Target, protease synthase and sporulation protein PAI 2: MFVPASFAETDTAKLHEFMRRYSFAVLTTHGADGLTANHLPLLLDAEAGPRGRLFGHMARANPQWRQAGGEALAVFSGPHTYVSPTWYEEEGTVPTWNYVAVHAYGRFQIVEDDDELLEILRRSVATYESTMPAPWSFDDSAASVRGQLKAIVGFHVEITRLEGKWKLNQNHPERRRRRVAEELESRDDADSVAIAELMRQSLE

Starting nanobody (VHH): QVQLQESGGGLVQAGGSLRLSCVASGRTSSLGSMVWFRQAPGKERKFVAAIIFGDLQYAESVKGRFTISRDNAKNTVHLQMNSLKPEDTAVYYCHSRDYRSSKNYWGKGTQVTVSS

The target site comprised helical residues Glu17, Arg20 and Arg21, a helical stretch from Glu119 to Ser130, the loop from Thr131 to Asp140, and Glu197. Numbering is sequential along each chain and follows no antibody scheme. All structures and binding effects described here were computed, and none was measured in the laboratory.

## Mutant 1: D55L

The first mutation replaced Asp55 in CDR2 of the starting nanobody, which could not be placed reliably on the target. Predicted affinity increased, and D55L was retained. Leu55 rested against target Arg20 and Arg21, probably exploiting the nonpolar stems of these charged side chains.

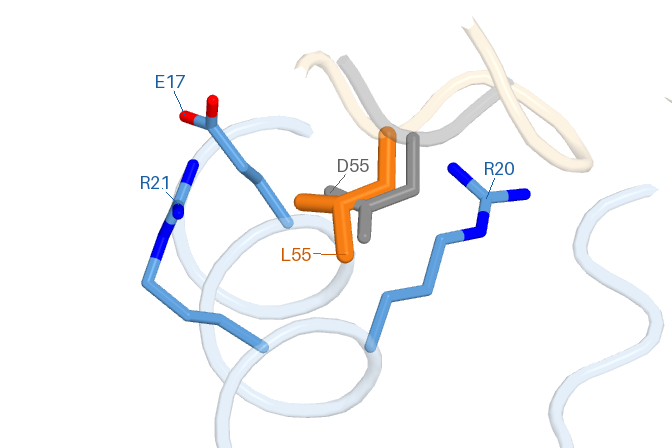
D55L near target Glu17, Arg20 and Arg21, with the old side chain gray, the new one orange and target residues blue. In every panel, a dashed line is a polar contact in that particular model; the text follows the consensus of the predictions, so the two can differ.

## Mutant 2: S33I/H95F

Ser33 in CDR1 had hydrogen-bonded to target Ser130, while His95 in CDR3 grazed Ser130 and Pro135. The pair was predicted to be beneficial and was carried forward. Ile33 packed against target Ala126, and Phe95 against Ser130 and Pro135. Added nonpolar contact may have outweighed the lost hydrogen bond, although this mutant could not separate the two contributions.

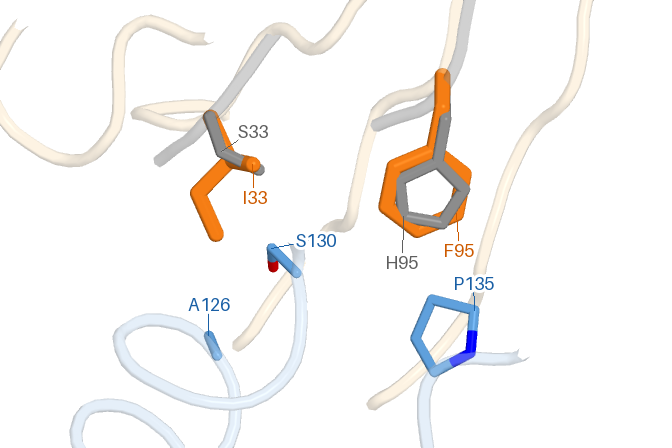
S33I/H95F with target Ala126, Ser130 and Pro135.

## Mutant 3: S102N

Ser102 in CDR3 had only brushed target Arg122, Ser137 and Phe138. The modelled interaction became stronger, making this the best design so far. Asn102 lay against Arg122 and hydrogen-bonded to the Phe138 backbone, which its longer polar side chain presumably reached more easily.

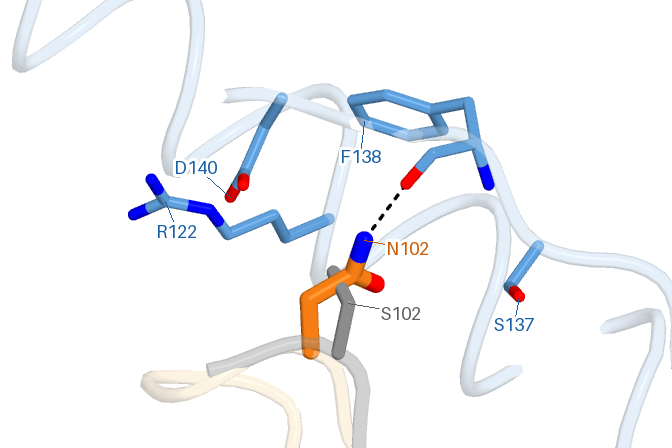
S102N beside target Arg122, Ser137, Phe138 and Asp140.

## Mutant 4: I33K

Binder Ile33 contacted target Ala126 and Ser130 in the best design so far. With lysine there, predicted affinity fell sharply, and the mutation was discarded. No reliable binding mode remained, plausibly because a long, charged side chain was ill suited to this small, uncharged patch.

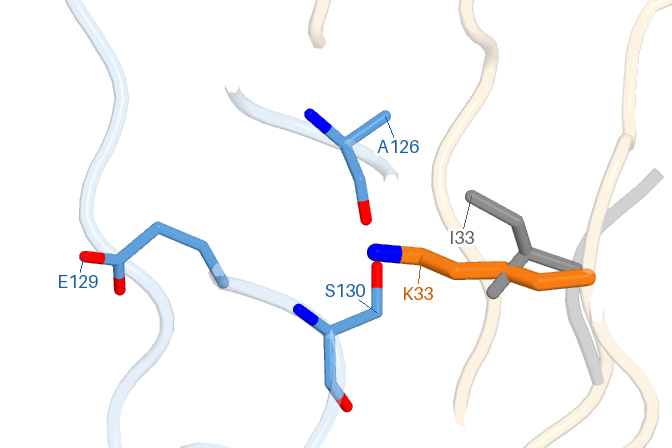
I33K laid onto the earlier pose, with target Ala126, Glu129 and Ser130.

## Mutant 5: L56S/R97N

The backbone of Leu56 in CDR2 had hydrogen-bonded to target Arg21. Arg97 in CDR3 had touched target Ala126 and Ser137 and hydrogen-bonded to the Trp136 backbone. The combination was predicted to be deleterious and was dropped. Ser56 made no persistent contact, and Asn97 kept only Ala126. New contacts elsewhere, including one with target His16, apparently did not offset these losses and others at Ser130 and Pro133.

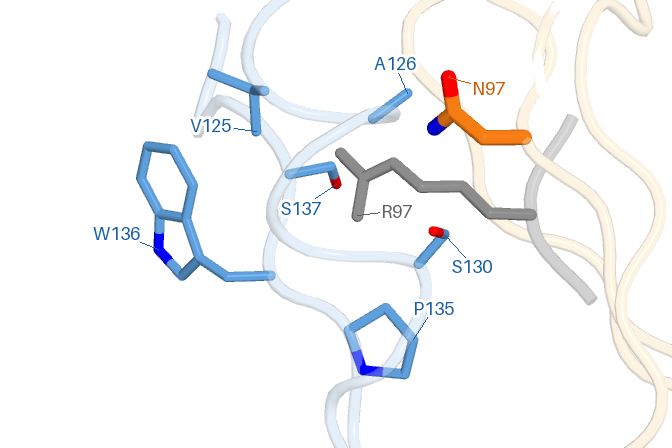
R97N with target Ala126, Trp136 and Ser137.

## Mutant 6: R100K/N102I

In CDR3, Arg100 had formed a salt bridge with target Glu119, while Asn102 engaged Arg122 and the Phe138 backbone. The modelled interaction became much weaker, and neither mutation was kept. Lys100 scarcely reached Glu119 despite its positive charge. Ile102 packed against target Arg122, Ser137 and Phe138, but its side chain could not hydrogen-bond. Either polar loss might have been responsible.

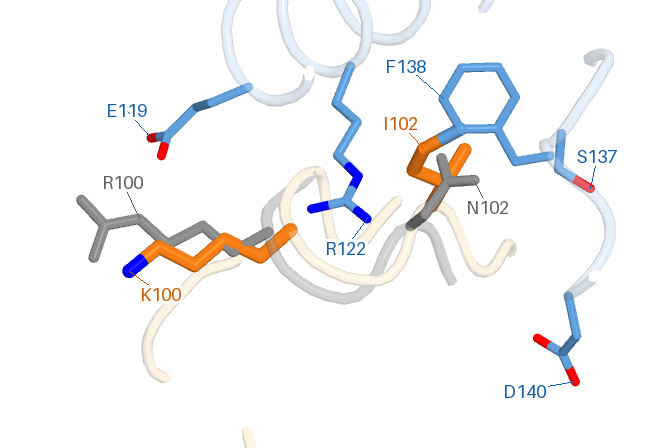
R100K/N102I near target Glu119, Arg122 and Phe138.

## Mutant 7: I33M/L55F/R97M

This mutant altered all three CDRs: Ile33 at target Ala126 and Ser130, Leu55 at Arg20 and Arg21, and Arg97 at Ala126, Trp136 and Ser137. It was predicted to be strongly deleterious and was rejected. The nanobody no longer had a dependable placement. All three replacements were hydrophobic, suggesting that shape also mattered, but no single mutation could be blamed.

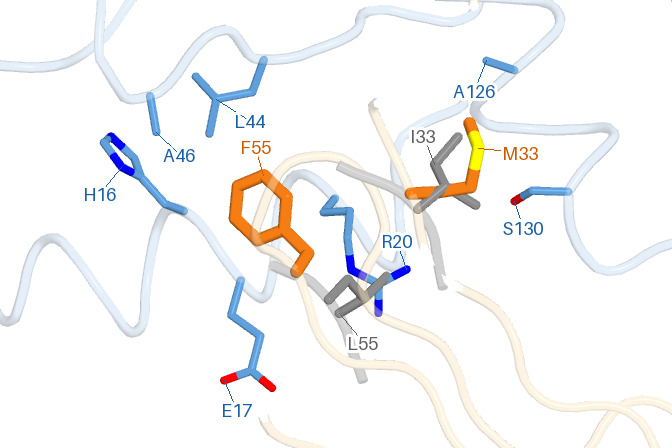
I33M and L55F with target Arg20, Ala126 and Ser130.

## Mutant 8: R97N

Binder Arg97, which spanned target Ala126, Trp136 and Ser137, was now mutated alone. Predicted affinity decreased, so arginine stayed. Asn97 lost the loop contacts and only skimmed Ala126, while binder Leu55 picked up target His16, Leu44 and Ala46, suggesting a shifted pose. A short, polar side chain seemed unable either to reach the loop or to cover the helix.

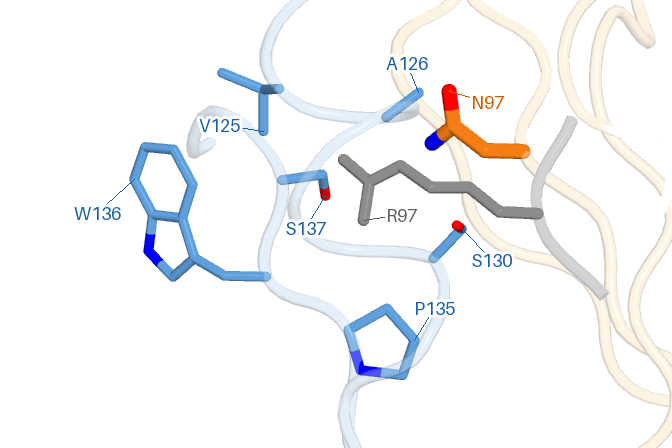
R97N beside target Ala126, Ser130, Trp136 and Ser137.

## Mutant 9: S30G/Q57K/R97I

Ser30 in CDR1 had no lasting target contact, Gln57 in CDR2 grazed target Thr131, and Arg97 still linked the target helix and loop. The modelled interaction strengthened, and all three mutations entered the best design so far. Ile97 packed against target Ala126 and Ser130, while binder Phe95 lost contact with Ser130. Neither Gly30 nor Lys57 touched the target consistently. A compact nonpolar fit at position 97 was therefore a plausible explanation, though it was not tested separately.

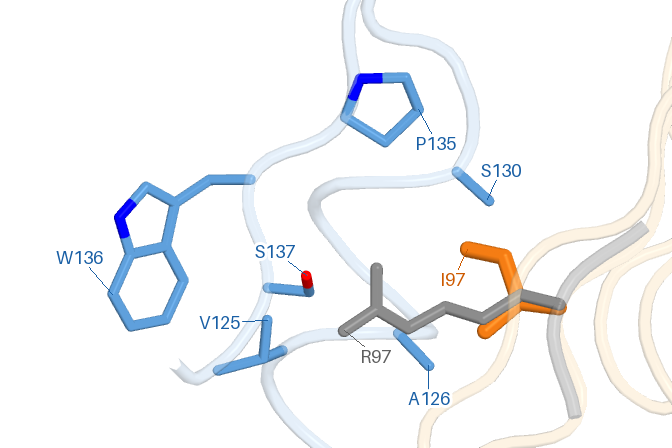
R97I with target Ala126, Ser130, Trp136 and Ser137.

## Mutant 10: I33V/A50K/F53L

Binder Ile33 had covered target Ala126 and Ser130. In CDR2, Ala50 had lightly touched target Thr131, and Phe53 had leaned on Arg123 while its backbone hydrogen-bonded to Arg20. A large drop in predicted affinity ruled the mutant out. It had no well-defined pose, which could have reflected reduced packing from two smaller side chains, crowding by Lys50, or both.

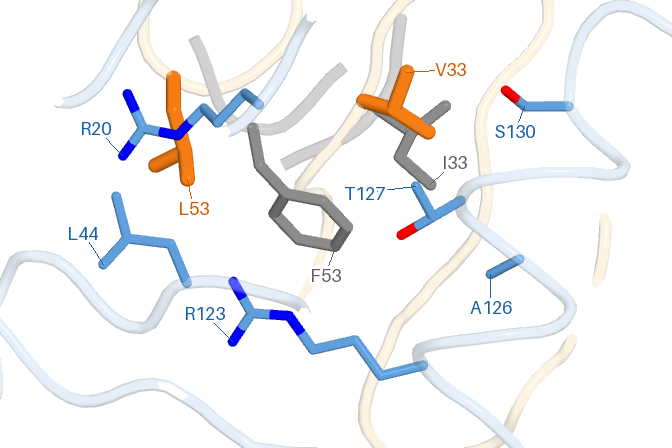
I33V and F53L laid onto the earlier pose, near target Arg20, Arg123, Ala126 and Ser130.

## Mutant 11: L55R

Binder Leu55, which lay against target Arg20 and Arg21, was changed to arginine. This was predicted to be highly deleterious, and leucine was retained. Arg55 touched both arginines, but neighbouring Leu56 lost its backbone hydrogen bond to Arg21. Repulsion among the three positive charges probably contributed.

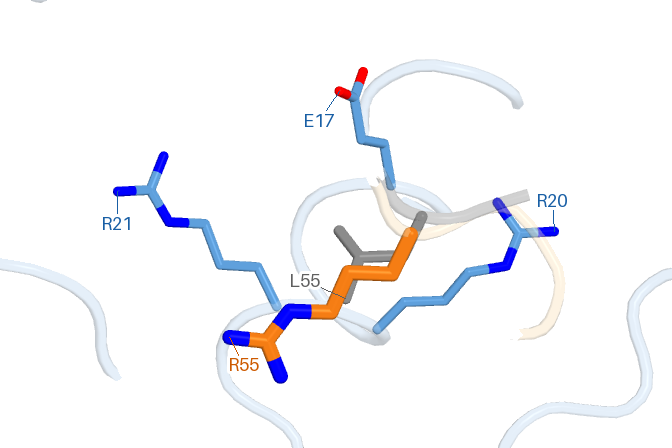
L55R among target Glu17, Arg20 and Arg21.

## Mutant 12: L55Q

Uncharged, polar glutamine next replaced binder Leu55 at target Arg20 and Arg21. The modelled interaction weakened, though less than with arginine, and the mutation was set aside. Gln55 contacted only Arg20, and the Leu56 hydrogen bond was again lost. Since aspartate, arginine and glutamine all fared worse than leucine, the position appeared to favor nonpolar packing over either charge or an amide.

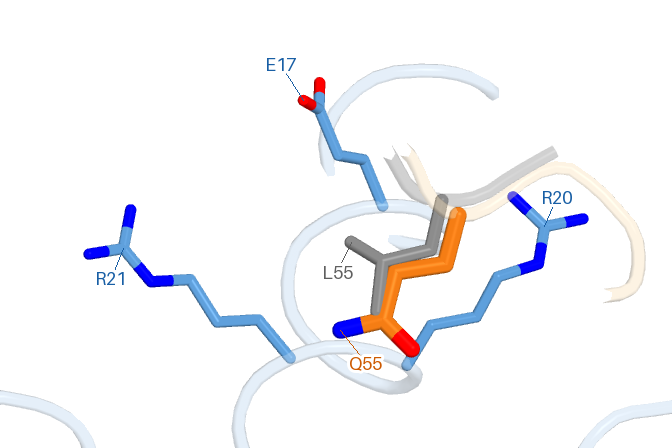
L55Q among target Glu17, Arg20 and Arg21.

## Mutant 13: V35P/I97M

Binder Val35 had packed against target Ser130, and Ile97 against Ala126 and Ser130. Predicted affinity decreased greatly, and both mutations were discarded. Met97 spread across target Val125, Ala126, Glu129 and Ser130, but Pro35 hardly met Ser130. Binder Ile33 lost both its contacts, and framework Arg45 lost its hydrogen bond to target Pro133. Proline may have distorted its strand, or methionine may have displaced its neighbours.

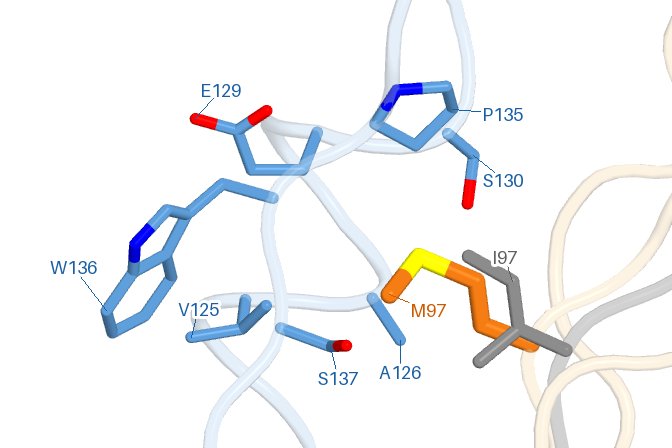
I97M with target Val125, Ala126, Glu129 and Ser130.

## Mutant 14: Y99D

Tyr99 in CDR3 had lain across target Glu119, Arg122 and Arg123. Aspartate was predicted to be deleterious and was not adopted. Asp99 retained only Arg123, and the salt bridge from binder Arg100 to Glu119 disappeared. Any attraction to the arginines was probably outweighed by the loss of the broad ring and by repulsion from Glu119.

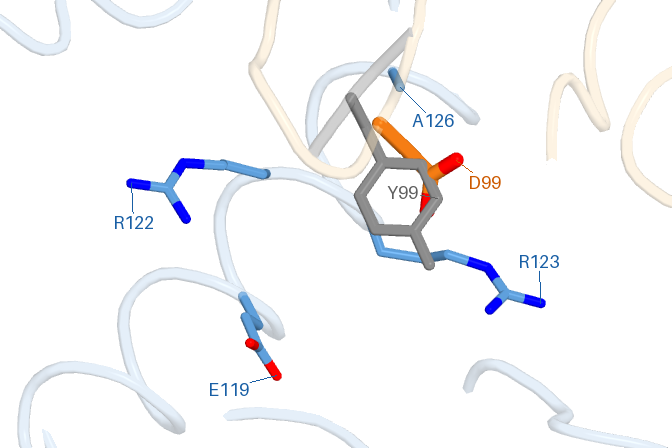
Y99D near target Glu119, Arg122 and Arg123.

## Mutant 15: F95H

Binder Phe95, now resting only on target Pro135, was returned to the original histidine. The mutation was predicted to be neutral, and phenylalanine remained. His95 also packed against Pro135, so either ring seemed adequate. This hinted that S33I had driven the gain in mutant 2, although the surrounding sequence had since changed.

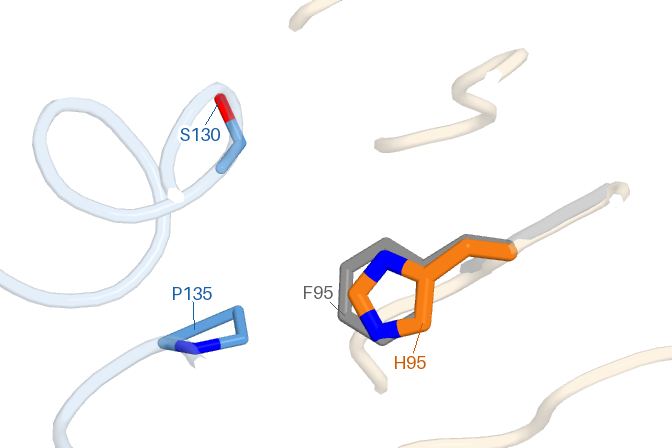
F95H with target Ser130 and Pro135.

## What the predictions favored

The best design overall was mutant 9, carrying S30G/S33I/D55L/Q57K/H95F/R97I/S102N. Its predicted affinity was far higher than that of the starting nanobody, although the modelled interface was only moderately certain.

Final sequence: QVQLQESGGGLVQAGGSLRLSCVASGRTSGLGIMVWFRQAPGKERKFVAAIIFGLLKYAESVKGRFTISRDNAKNTVHLQMNSLKPEDTAVYYCFSIDYRSNKNYWGKGTQVTVSS

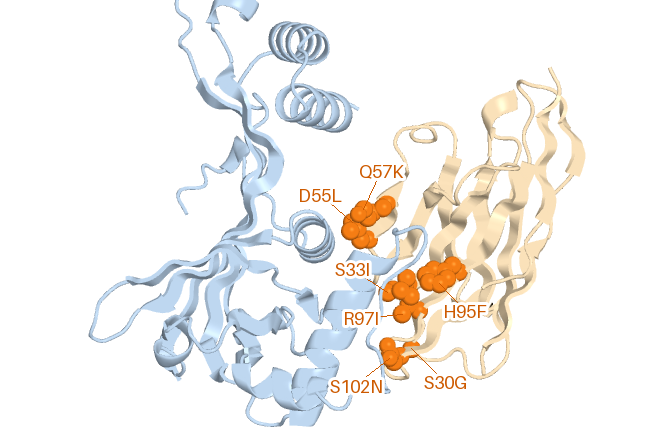
The final complex, with the target pale blue, the binder pale orange and the mutated side chains as orange spheres.

The predictions favored compact, branched nonpolar side chains over target Ala126 and Ser130, supplied by binder Ile33, Val35 and Ile97. They also favored leucine at binder position 55 against target Arg20 and Arg21, flanked by backbone hydrogen bonds from Phe53 and Leu56. In CDR3, the preferred arrangement was tyrosine at 99 across target Glu119, Arg122 and Arg123, arginine at 100 to pair with Glu119, and asparagine at 102 to hydrogen-bond with the Phe138 backbone and Asp140. Either phenylalanine or histidine served at 95.

Framework residues also contacted the target but were never varied: Phe37, Arg45 and Phe47 met the loop from Thr131 to Pro133, and Lys63 formed a salt bridge with Glu197.

Single mutations argued against lysine at binder position 33, charged or polar residues at 55, asparagine at 97 and aspartate at 99. Proline at 35, lysine at 50 and methionine at 33 or 97 appeared only in unfavorable combinations, so the case against them was less certain.